The target is a stress responsive A/B barrel domain from Alcaligenaceae.

Target sequence: MIIHMVLFKFEEPVTADFEETVEYHCEQIRQHCEGVILFDLKKNFSDRAGGFVYALSSIFKDVESLEKYQPHPVHEELKKYLNNFPGQRVVYDGELGADSLVTPL

Starting nanobody binder, numbered sequentially along the chain: QVQLVEYGGGSVQAGGYLRLSCVASGSTDRIGTMGWYRQAPGKERELVASIIDSGRKYYADSVKGRFTISRDNAKNTVYLQMNSLKPEDTAVYYCAALKKKSSGEIYWGQGTQVTVSS

In silico complex, binder last:
Amino acid sequence: MIIHMVLFKFEEPVTADFEETVEYHCEQIRQHCEGVILFDLKKNFSDRAGGFVYALSSIFKDVESLEKYQPHPVHEELKKYLNNFPGQRVVYDGELGADSLVTPL
Amino acid sequence: QVQLVEYGGGSVQAGGYLRLSCVASGSTDRIGTMGWYRQAPGKERELVASIIDSGRKYYADSVKGRFTISRDNAKNTVYLQMNSLKPEDTAVYYCAALKKKSSGEIYWGQGTQVTVSS
Repeated sequence: MIIHMVLFKFEEPVTADFEETVEYHCEQIRQHCEGVILFDLKKNFSDRAGGFVYALSSIFKDVESLEKYQPHPVHEELKKYLNNFPGQRVVYDGELGADSLVTPL
Repeated sequence: QVQLVEYGGGSVQAGGYLRLSCVASGSTDRIGTMGWYRQAPGKERELVASIIDSGRKYYADSVKGRFTISRDNAKNTVYLQMNSLKPEDTAVYYCAALKKKSSGEIYWGQGTQVTVSS
């Protein structure tokens, strides 16, 4: 399994419809991309966020699934939307063993 | 394997209304999203509205409050109610469908012309 995370720091505050619009895009990705186990983009509520106010959290079945996601039209639409909000991104890509799952939710 | 056929295009005066429909046939199980794109001459095809099988909807900013998308899953049909039409809405409107858990192939209709005159 592959974990893919992106932390977002925006130069300006997001618009009032940002969270609703992002949820539409996340739902598109969850429904249409193969091998997506988890995909969310949510507000960072940590008081140690360092100005990174949102985070994308995702888990892909394997590297092939992550690679198919990259050019997928529903991902391209999310990227197009997010490009309206300039700022900094920090990306983490890592391997996750199946043994990391302690208890089903 | 999915065929899409649009209905309801035509010409109307500014401030008027039109209702588009699109019927999907063929391998229609697993269609996750249906929607409408439009393309004016010399411009890129743009997403106008879409609806997920869960009922979540999306509208482009240029049509919010004027257009309403709806879906009848039993009939594999998507509708676009277009109210308060403007000359800027003049375009070829394309029905689109996307299957769940796919490589991202978009199925397209043939397009229907919408013309809004001043």

Nothing here was measured: every structure and every effect on binding is a model's prediction.

Design 1 puts G104W into the binder's CDR3, where Gly104 makes a backbone hydrogen bond to the target's His72. Is G104W predicted to strengthen binding?

Result: No, predicted binding gets far weaker, and the starting design remains the current lead. The model cannot place the variant reliably. Tryptophan may be too bulky here, or the loop may need glycine's flexibility.

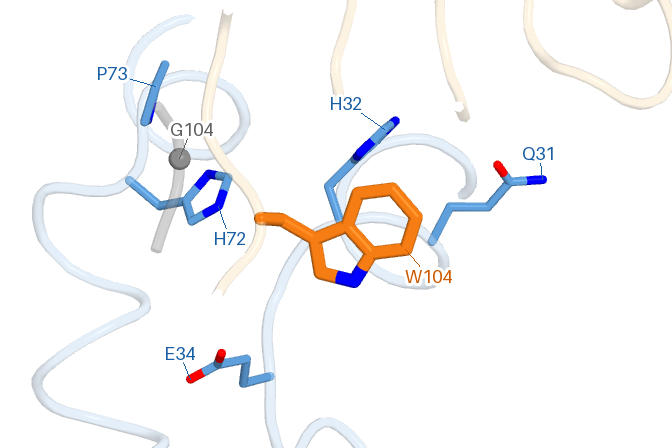
G104W laid onto the starting pose near target His72 and Pro73, with the old side chain gray, the new one orange and target residues blue. In every panel, a dashed line is a polar contact in that particular model; the discussion ignores those that don't recur across predictions.

Design 2 makes K99L in CDR3, where the backbone of Lys99 hydrogen-bonds to the target's His32. Is the binder expected to bind better with K99L?

Result: No, about the same, so the mutation is not kept. Leu99 makes the same backbone bond, which probably explains why the side chain matters little.

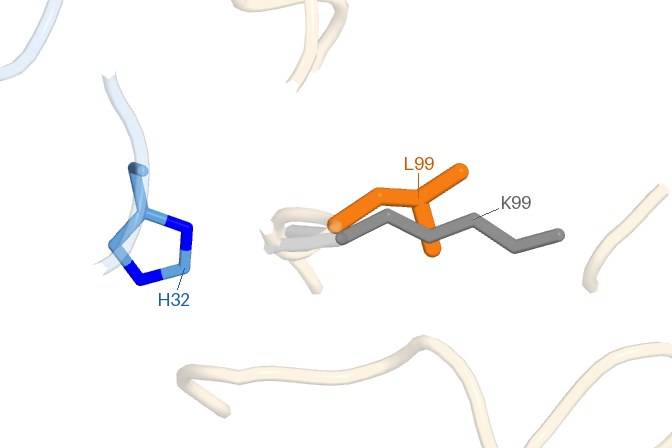
K99L beside target His32.

Design 3 carries G32H in CDR1, where the binder's Gly32 only grazes the target's Gln31 and His32. Is the modelled interaction likely to be reinforced by G32H?

Result: No, it is likely left as is, and the current lead stands. The new histidine rests against both target residues, and framework Leu47 reaches target Glu77. However, binder Asp53 and Ser54 lose hydrogen bonds to target Gln31 and Glu27, and binder Lys101 stops packing against Gln31. Gains and losses seem to cancel.

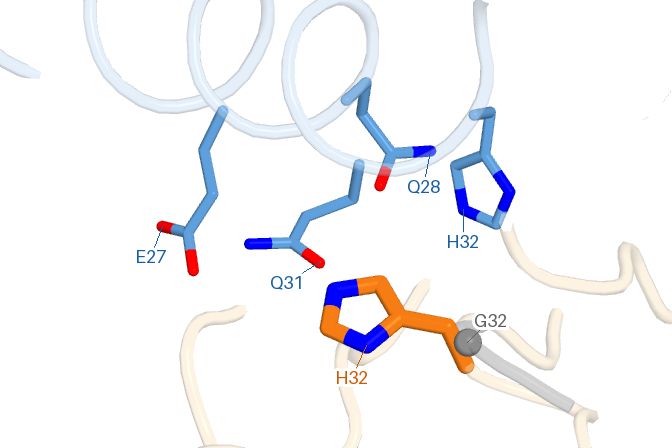
G32H with target Glu27, Gln28, Gln31 and His32.

Design 4 combines K100R/G104S in CDR3. Lys100 hardly reaches the target's Gln31 and His32, while Gly104 has its backbone bond to His72. Does this variant represent an improvement in predicted binding?

Result: No, a regression, and both mutations are dropped. Arg100 lies against Gln31, and Ser104 contacts the target's His72 and Pro73 but lacks the backbone bond. That loss would fit a preference for glycine, although the two mutations cannot be judged separately.

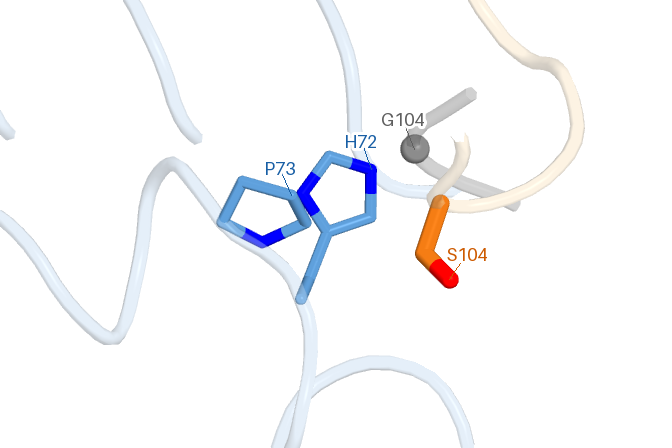
G104S beside target His72 and Pro73.

Design 5 introduces L98F in CDR3, where Leu98 sits against the target's His32. Is L98F predicted to strengthen binding?

Result: No, predicted binding stays about the same, and leucine stays. Phe98 keeps the His32 contact and extends to the target's Pro73 and Val74. There appears to be room for a ring, but the contacts do not explain why it brings no gain.

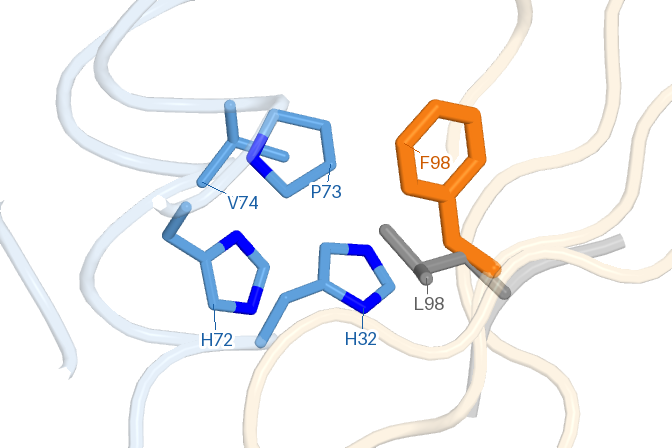
L98F among target His32, His72, Pro73 and Val74.

Design 6 makes G32D, replacing the CDR1 glycine that brushes the target's Gln31 and His32. Is the binder expected to bind better with G32D?

Result: No, worse, so glycine is retained. Asp32 contacts both target residues and hydrogen-bonds to His32. Meanwhile, binder Asp53 loses its bond to Gln31, and binder Lys101 its backbone bond to His32. As with histidine, a side chain here seems to win contacts at the expense of neighboring loops.

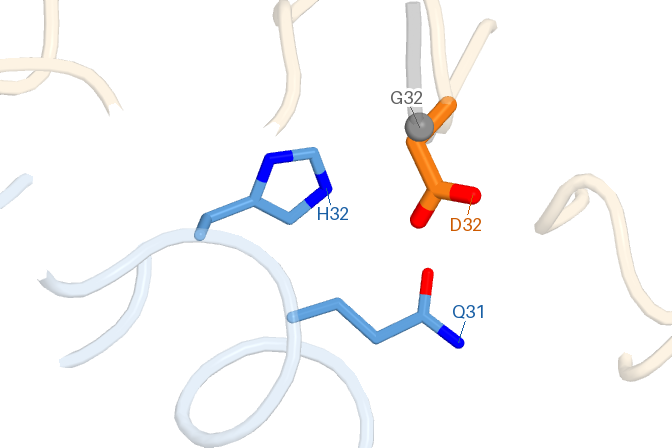
G32D beside target Gln31 and His32.

Design 7 pairs S50G/L98Q. Ser50 in CDR2 hydrogen-bonds to the target's Tyr24, and Leu98 lies against the target's His32. Is the modelled interaction likely to be reinforced by S50G/L98Q?

Result: No, it is likely badly undermined, and the pair is discarded. No trustworthy complex emerges. Removing the serine hydroxyl or making a hydrophobic contact polar could each be responsible.

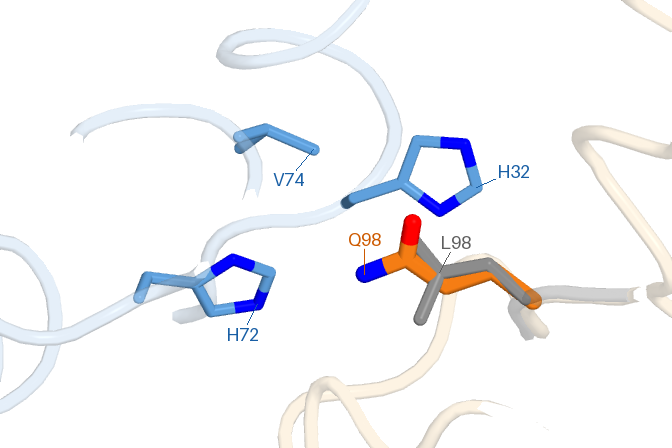
L98Q laid onto the starting pose near target His32, His72 and Val74.

Design 8 reverses a CDR3 charge with K100D. Lys100 has only slight contact with the target's Gln31 and His32. Does the K100D variant represent an improvement in predicted binding?

Result: Yes, an improvement, and it becomes the current lead. Asp100 hydrogen-bonds to Gln31 and packs against it, while binder Thr33 gains contact with His32. A short carboxylate can accept a hydrogen bond from glutamine's amide, which probably suits this spot better than a long, positive side chain.

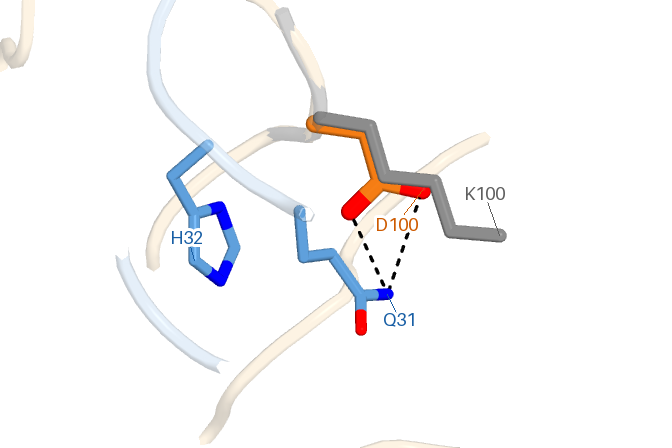
K100D beside target Gln31 and His32.

Design 9 adds S102T/I106L to CDR3. The backbone of Ser102 hydrogen-bonds to the target's His32 backbone and to His72, and Ile106 rests on the target's Pro73. Is S102T/I106L predicted to strengthen binding?

Result: No, predicted binding gets far weaker, and neither mutation is kept. The binder's placement becomes uncertain. Both substitutions look conservative, but each changes branching next to the backbone, which may upset a closely fitted loop.

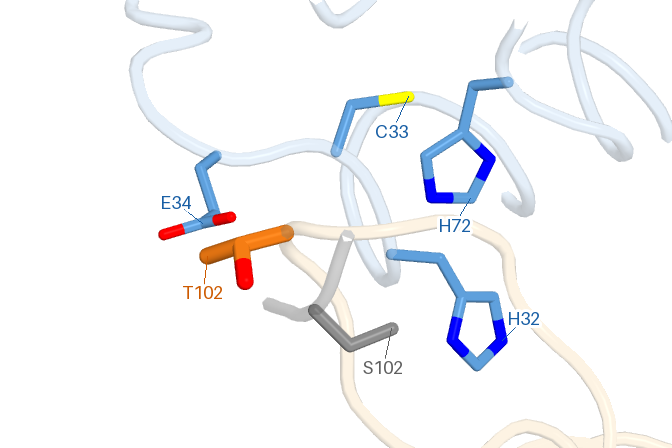
S102T laid onto the current lead's pose near target His32, Glu34 and His72.

Design 10 brings in two aromatic rings with S54Y/G104F. Ser54 in CDR2 hydrogen-bonds to the target's Glu27 in the starting structure, and Gly104 bonds through its backbone to His72. Is the binder expected to bind better with S54Y/G104F?

Result: No, much worse, and the current lead is unchanged. The model finds no dependable binding arrangement. Since tryptophan alone at 104 has the same effect, Phe104 is a plausible cause, though Tyr54 may contribute.

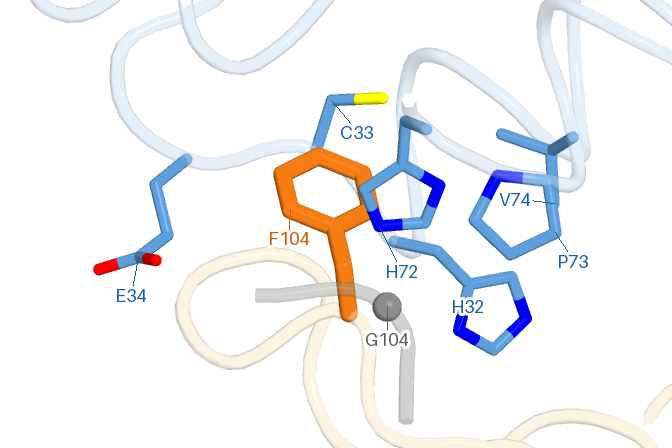
G104F laid onto the current lead's pose near target His32, His72, Pro73 and Val74.

Design 11 carries I52R/D100L. Ile52 in CDR2 lies along a target helix, against Tyr24, Glu27 and Gln28, and Asp100 hydrogen-bonds to the target's Gln31. Is the modelled interaction likely to be reinforced by I52R/D100L?

Result: No, it is likely severely undermined, so both are set aside. The variant cannot be positioned with confidence. Arginine puts a charge into a close packing site, and leucine cannot make aspartate's side-chain hydrogen bond. Either could account for the loss.

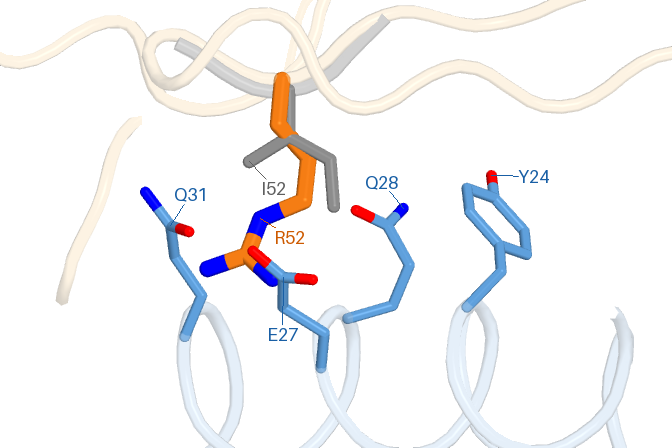
I52R laid onto the current lead's pose near target Tyr24, Glu27, Gln28 and Gln31.

Design 12 makes S102N in CDR3, where Ser102 holds the target's His32 and His72 through backbone hydrogen bonds. Does the S102N variant represent an improvement in predicted binding?

Result: Yes, an improvement, and the current lead now carries K100D/S102N. Asn102 preserves both bonds and adds a side-chain bond to His72, and binder Ser103 gains one to target Glu34. Asp100 loses its packing against Gln31, and Lys101 its backbone bond to His32. The amide's longer reach toward His72 probably helps outweigh these losses.

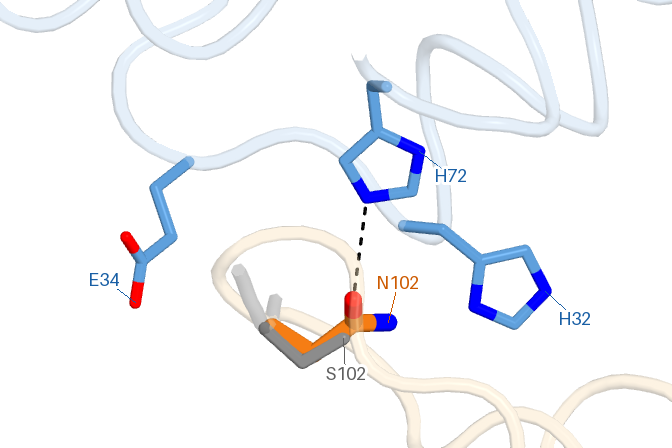
S102N with target His32, Glu34 and His72.

Design 13 combines I52M/S103N. Ile52 in CDR2 contacts the target's Tyr24, Glu27 and Gln28, and Ser103 in CDR3 hydrogen-bonds to its Glu34. Is I52M/S103N predicted to strengthen binding?

Result: Yes, it strengthens predicted binding, and both mutations join the current lead. Met52 keeps those helix contacts and also reaches Gln31, whereas Asn103 gives up the Glu34 bond and only skims the target. Binder Arg56 and Lys101 gain hydrogen bonds to the target backbone at Glu20 and Gln31, respectively. Flexible methionine may fit the helix better, but neither mutation is tested alone.

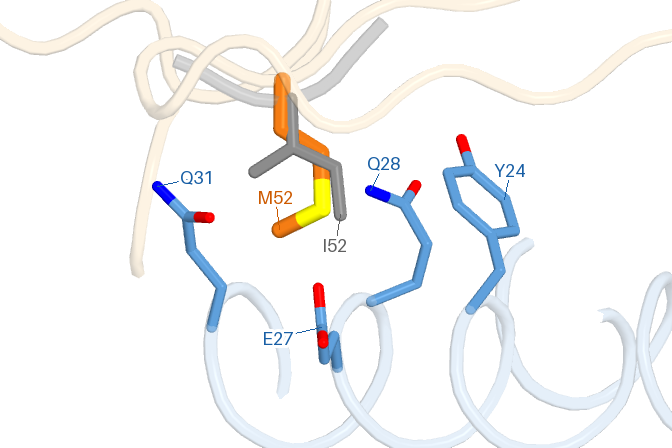
I52M against target Tyr24, Glu27, Gln28 and Gln31.

Design 14 swaps an acid and an amide in CDR3 with D100N/N102D. Asp100 hydrogen-bonds to the target's Gln31 and, through its backbone, to His32. Asn102 bonds to the target's His32 and His72. Is the binder expected to bind better with D100N/N102D?

Result: No, worse, and the swap is not kept. Asn100 still bonds to Gln31 but loses the backbone bond to His32. Asp102 keeps its backbone bonds but lacks the side-chain bond to His72. Net charge is unchanged, so the placement of each group appears to matter, perhaps because target Glu34 disfavors an acid near 102.

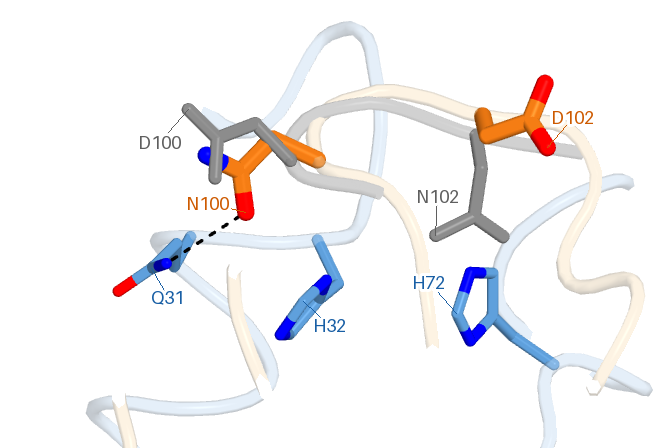
D100N/N102D with target Gln31, His32 and His72.

Design 15 carries R56Y/N102P. Arg56 in CDR2 forms a salt bridge with the target's Glu27, lies against Tyr24 and bonds to the Glu20 backbone. Asn102 links to the target's His32 and His72. Is the modelled interaction likely to be reinforced by R56Y/N102P?

Result: No, it is likely greatly undermined, and the current lead holds. Tyr56 packs along the helix and bonds to its backbone, but the salt bridge is gone. Pro102 merely contacts target Glu34, with none of asparagine's hydrogen bonds, and binder residues 100 and 101 lose bonds too. Proline has no backbone NH and may distort the loop, though the lost charge pair could matter as well.

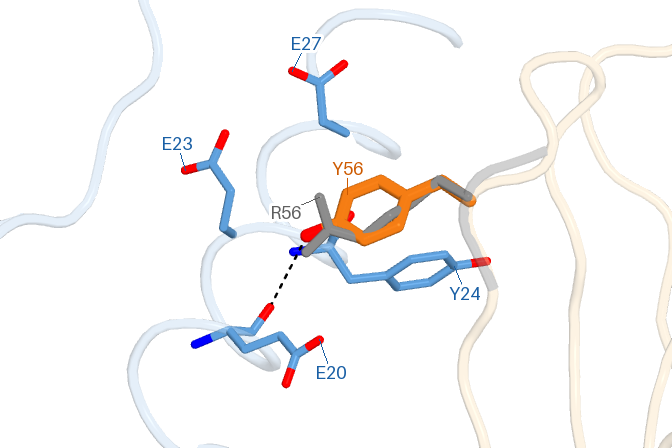
R56Y along target Glu20, Glu23, Tyr24 and Glu27.

Design 16 makes K101H in CDR3. Lys101 hydrogen-bonds to the target backbone at Arg30, Gln31 and Cys33, and lies against Gln31, His32 and Glu34. Does the K101H variant represent an improvement in predicted binding?

Result: No, a large regression, so lysine stays. No credible complex is obtained. Lysine's positive tip likely caps the exposed carbonyls at the end of the target helix, a job for which the shorter, mostly neutral histidine is poorly suited.

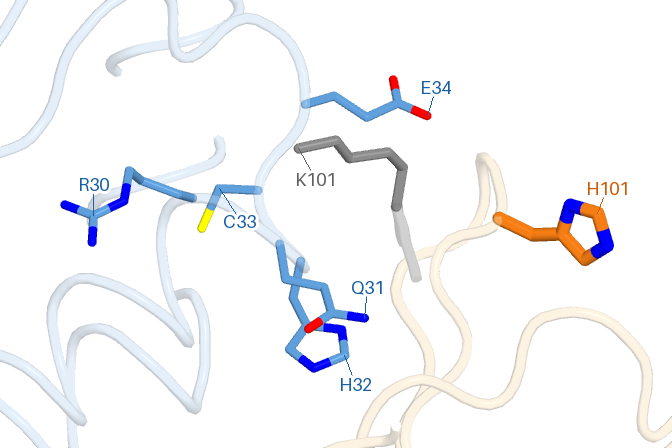
K101H laid onto the current lead's pose near target Arg30, Gln31, His32, Cys33 and Glu34.

Design 17 introduces K57S in CDR2, where Lys57 makes only glancing contact with the target's Tyr24. Is K57S predicted to strengthen binding?

Result: No, predicted binding stays about the same, and the mutation is not adopted. Ser57 is just as peripheral, which probably explains the outcome, even though binder Thr33 and Tyr58 pick up contacts with target His32 and His25.

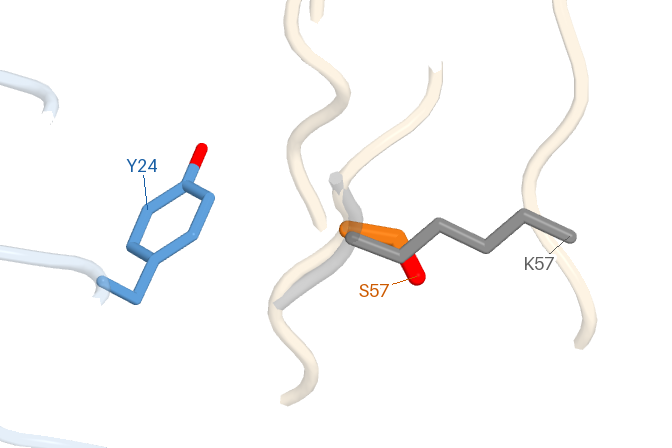
K57S near target Tyr24.

The best design overall is design 13, carrying I52M/K100D/S102N/S103N. Its modelled interface is confident, and it is predicted to bind far better than the starting nanobody.

Final sequence: QVQLVEYGGGSVQAGGYLRLSCVASGSTDRIGTMGWYRQAPGKERELVASIMDSGRKYYADSVKGRFTISRDNAKNTVYLQMNSLKPEDTAVYYCAALKDKNNGEIYWGQGTQVTVSS

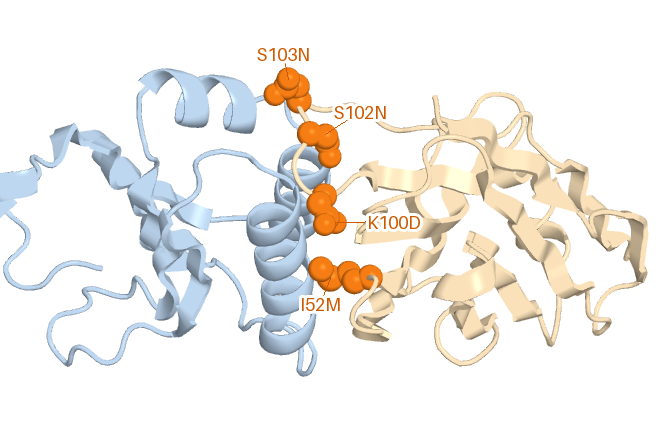
The final complex, with the target pale blue, the binder pale orange and the side chains that differ from the start as orange spheres.

The predictions favor a binder that covers the target helix from Tyr24 to His32 and reaches across to His72 and Pro73. Along the helix, the best design uses a flexible hydrophobic residue at binder position 52, an arginine at 56 paired with target Glu27, and small hydrogen-bonding side chains at 33, 50 and 53. The clearest preferences lie in CDR3: aspartate at 100 for target Gln31, lysine at 101 for the backbone at the helix end, asparagine at 102 for target His72, and glycine at 104. Binder position 98 accepts leucine or phenylalanine, while 57 and 99 tolerate the substitutions tried.

The predictions argue against bulk at binder position 104, histidine at 101 and aspartate at 32. Arginine at 52, glutamine at 98 and threonine or proline at 102 also warrant caution, although each appears only alongside another mutation. Above all, the modelled interface favors preserving CDR3's hydrogen bonds around target His32 and His72, since extra packing alone often brings no predicted gain.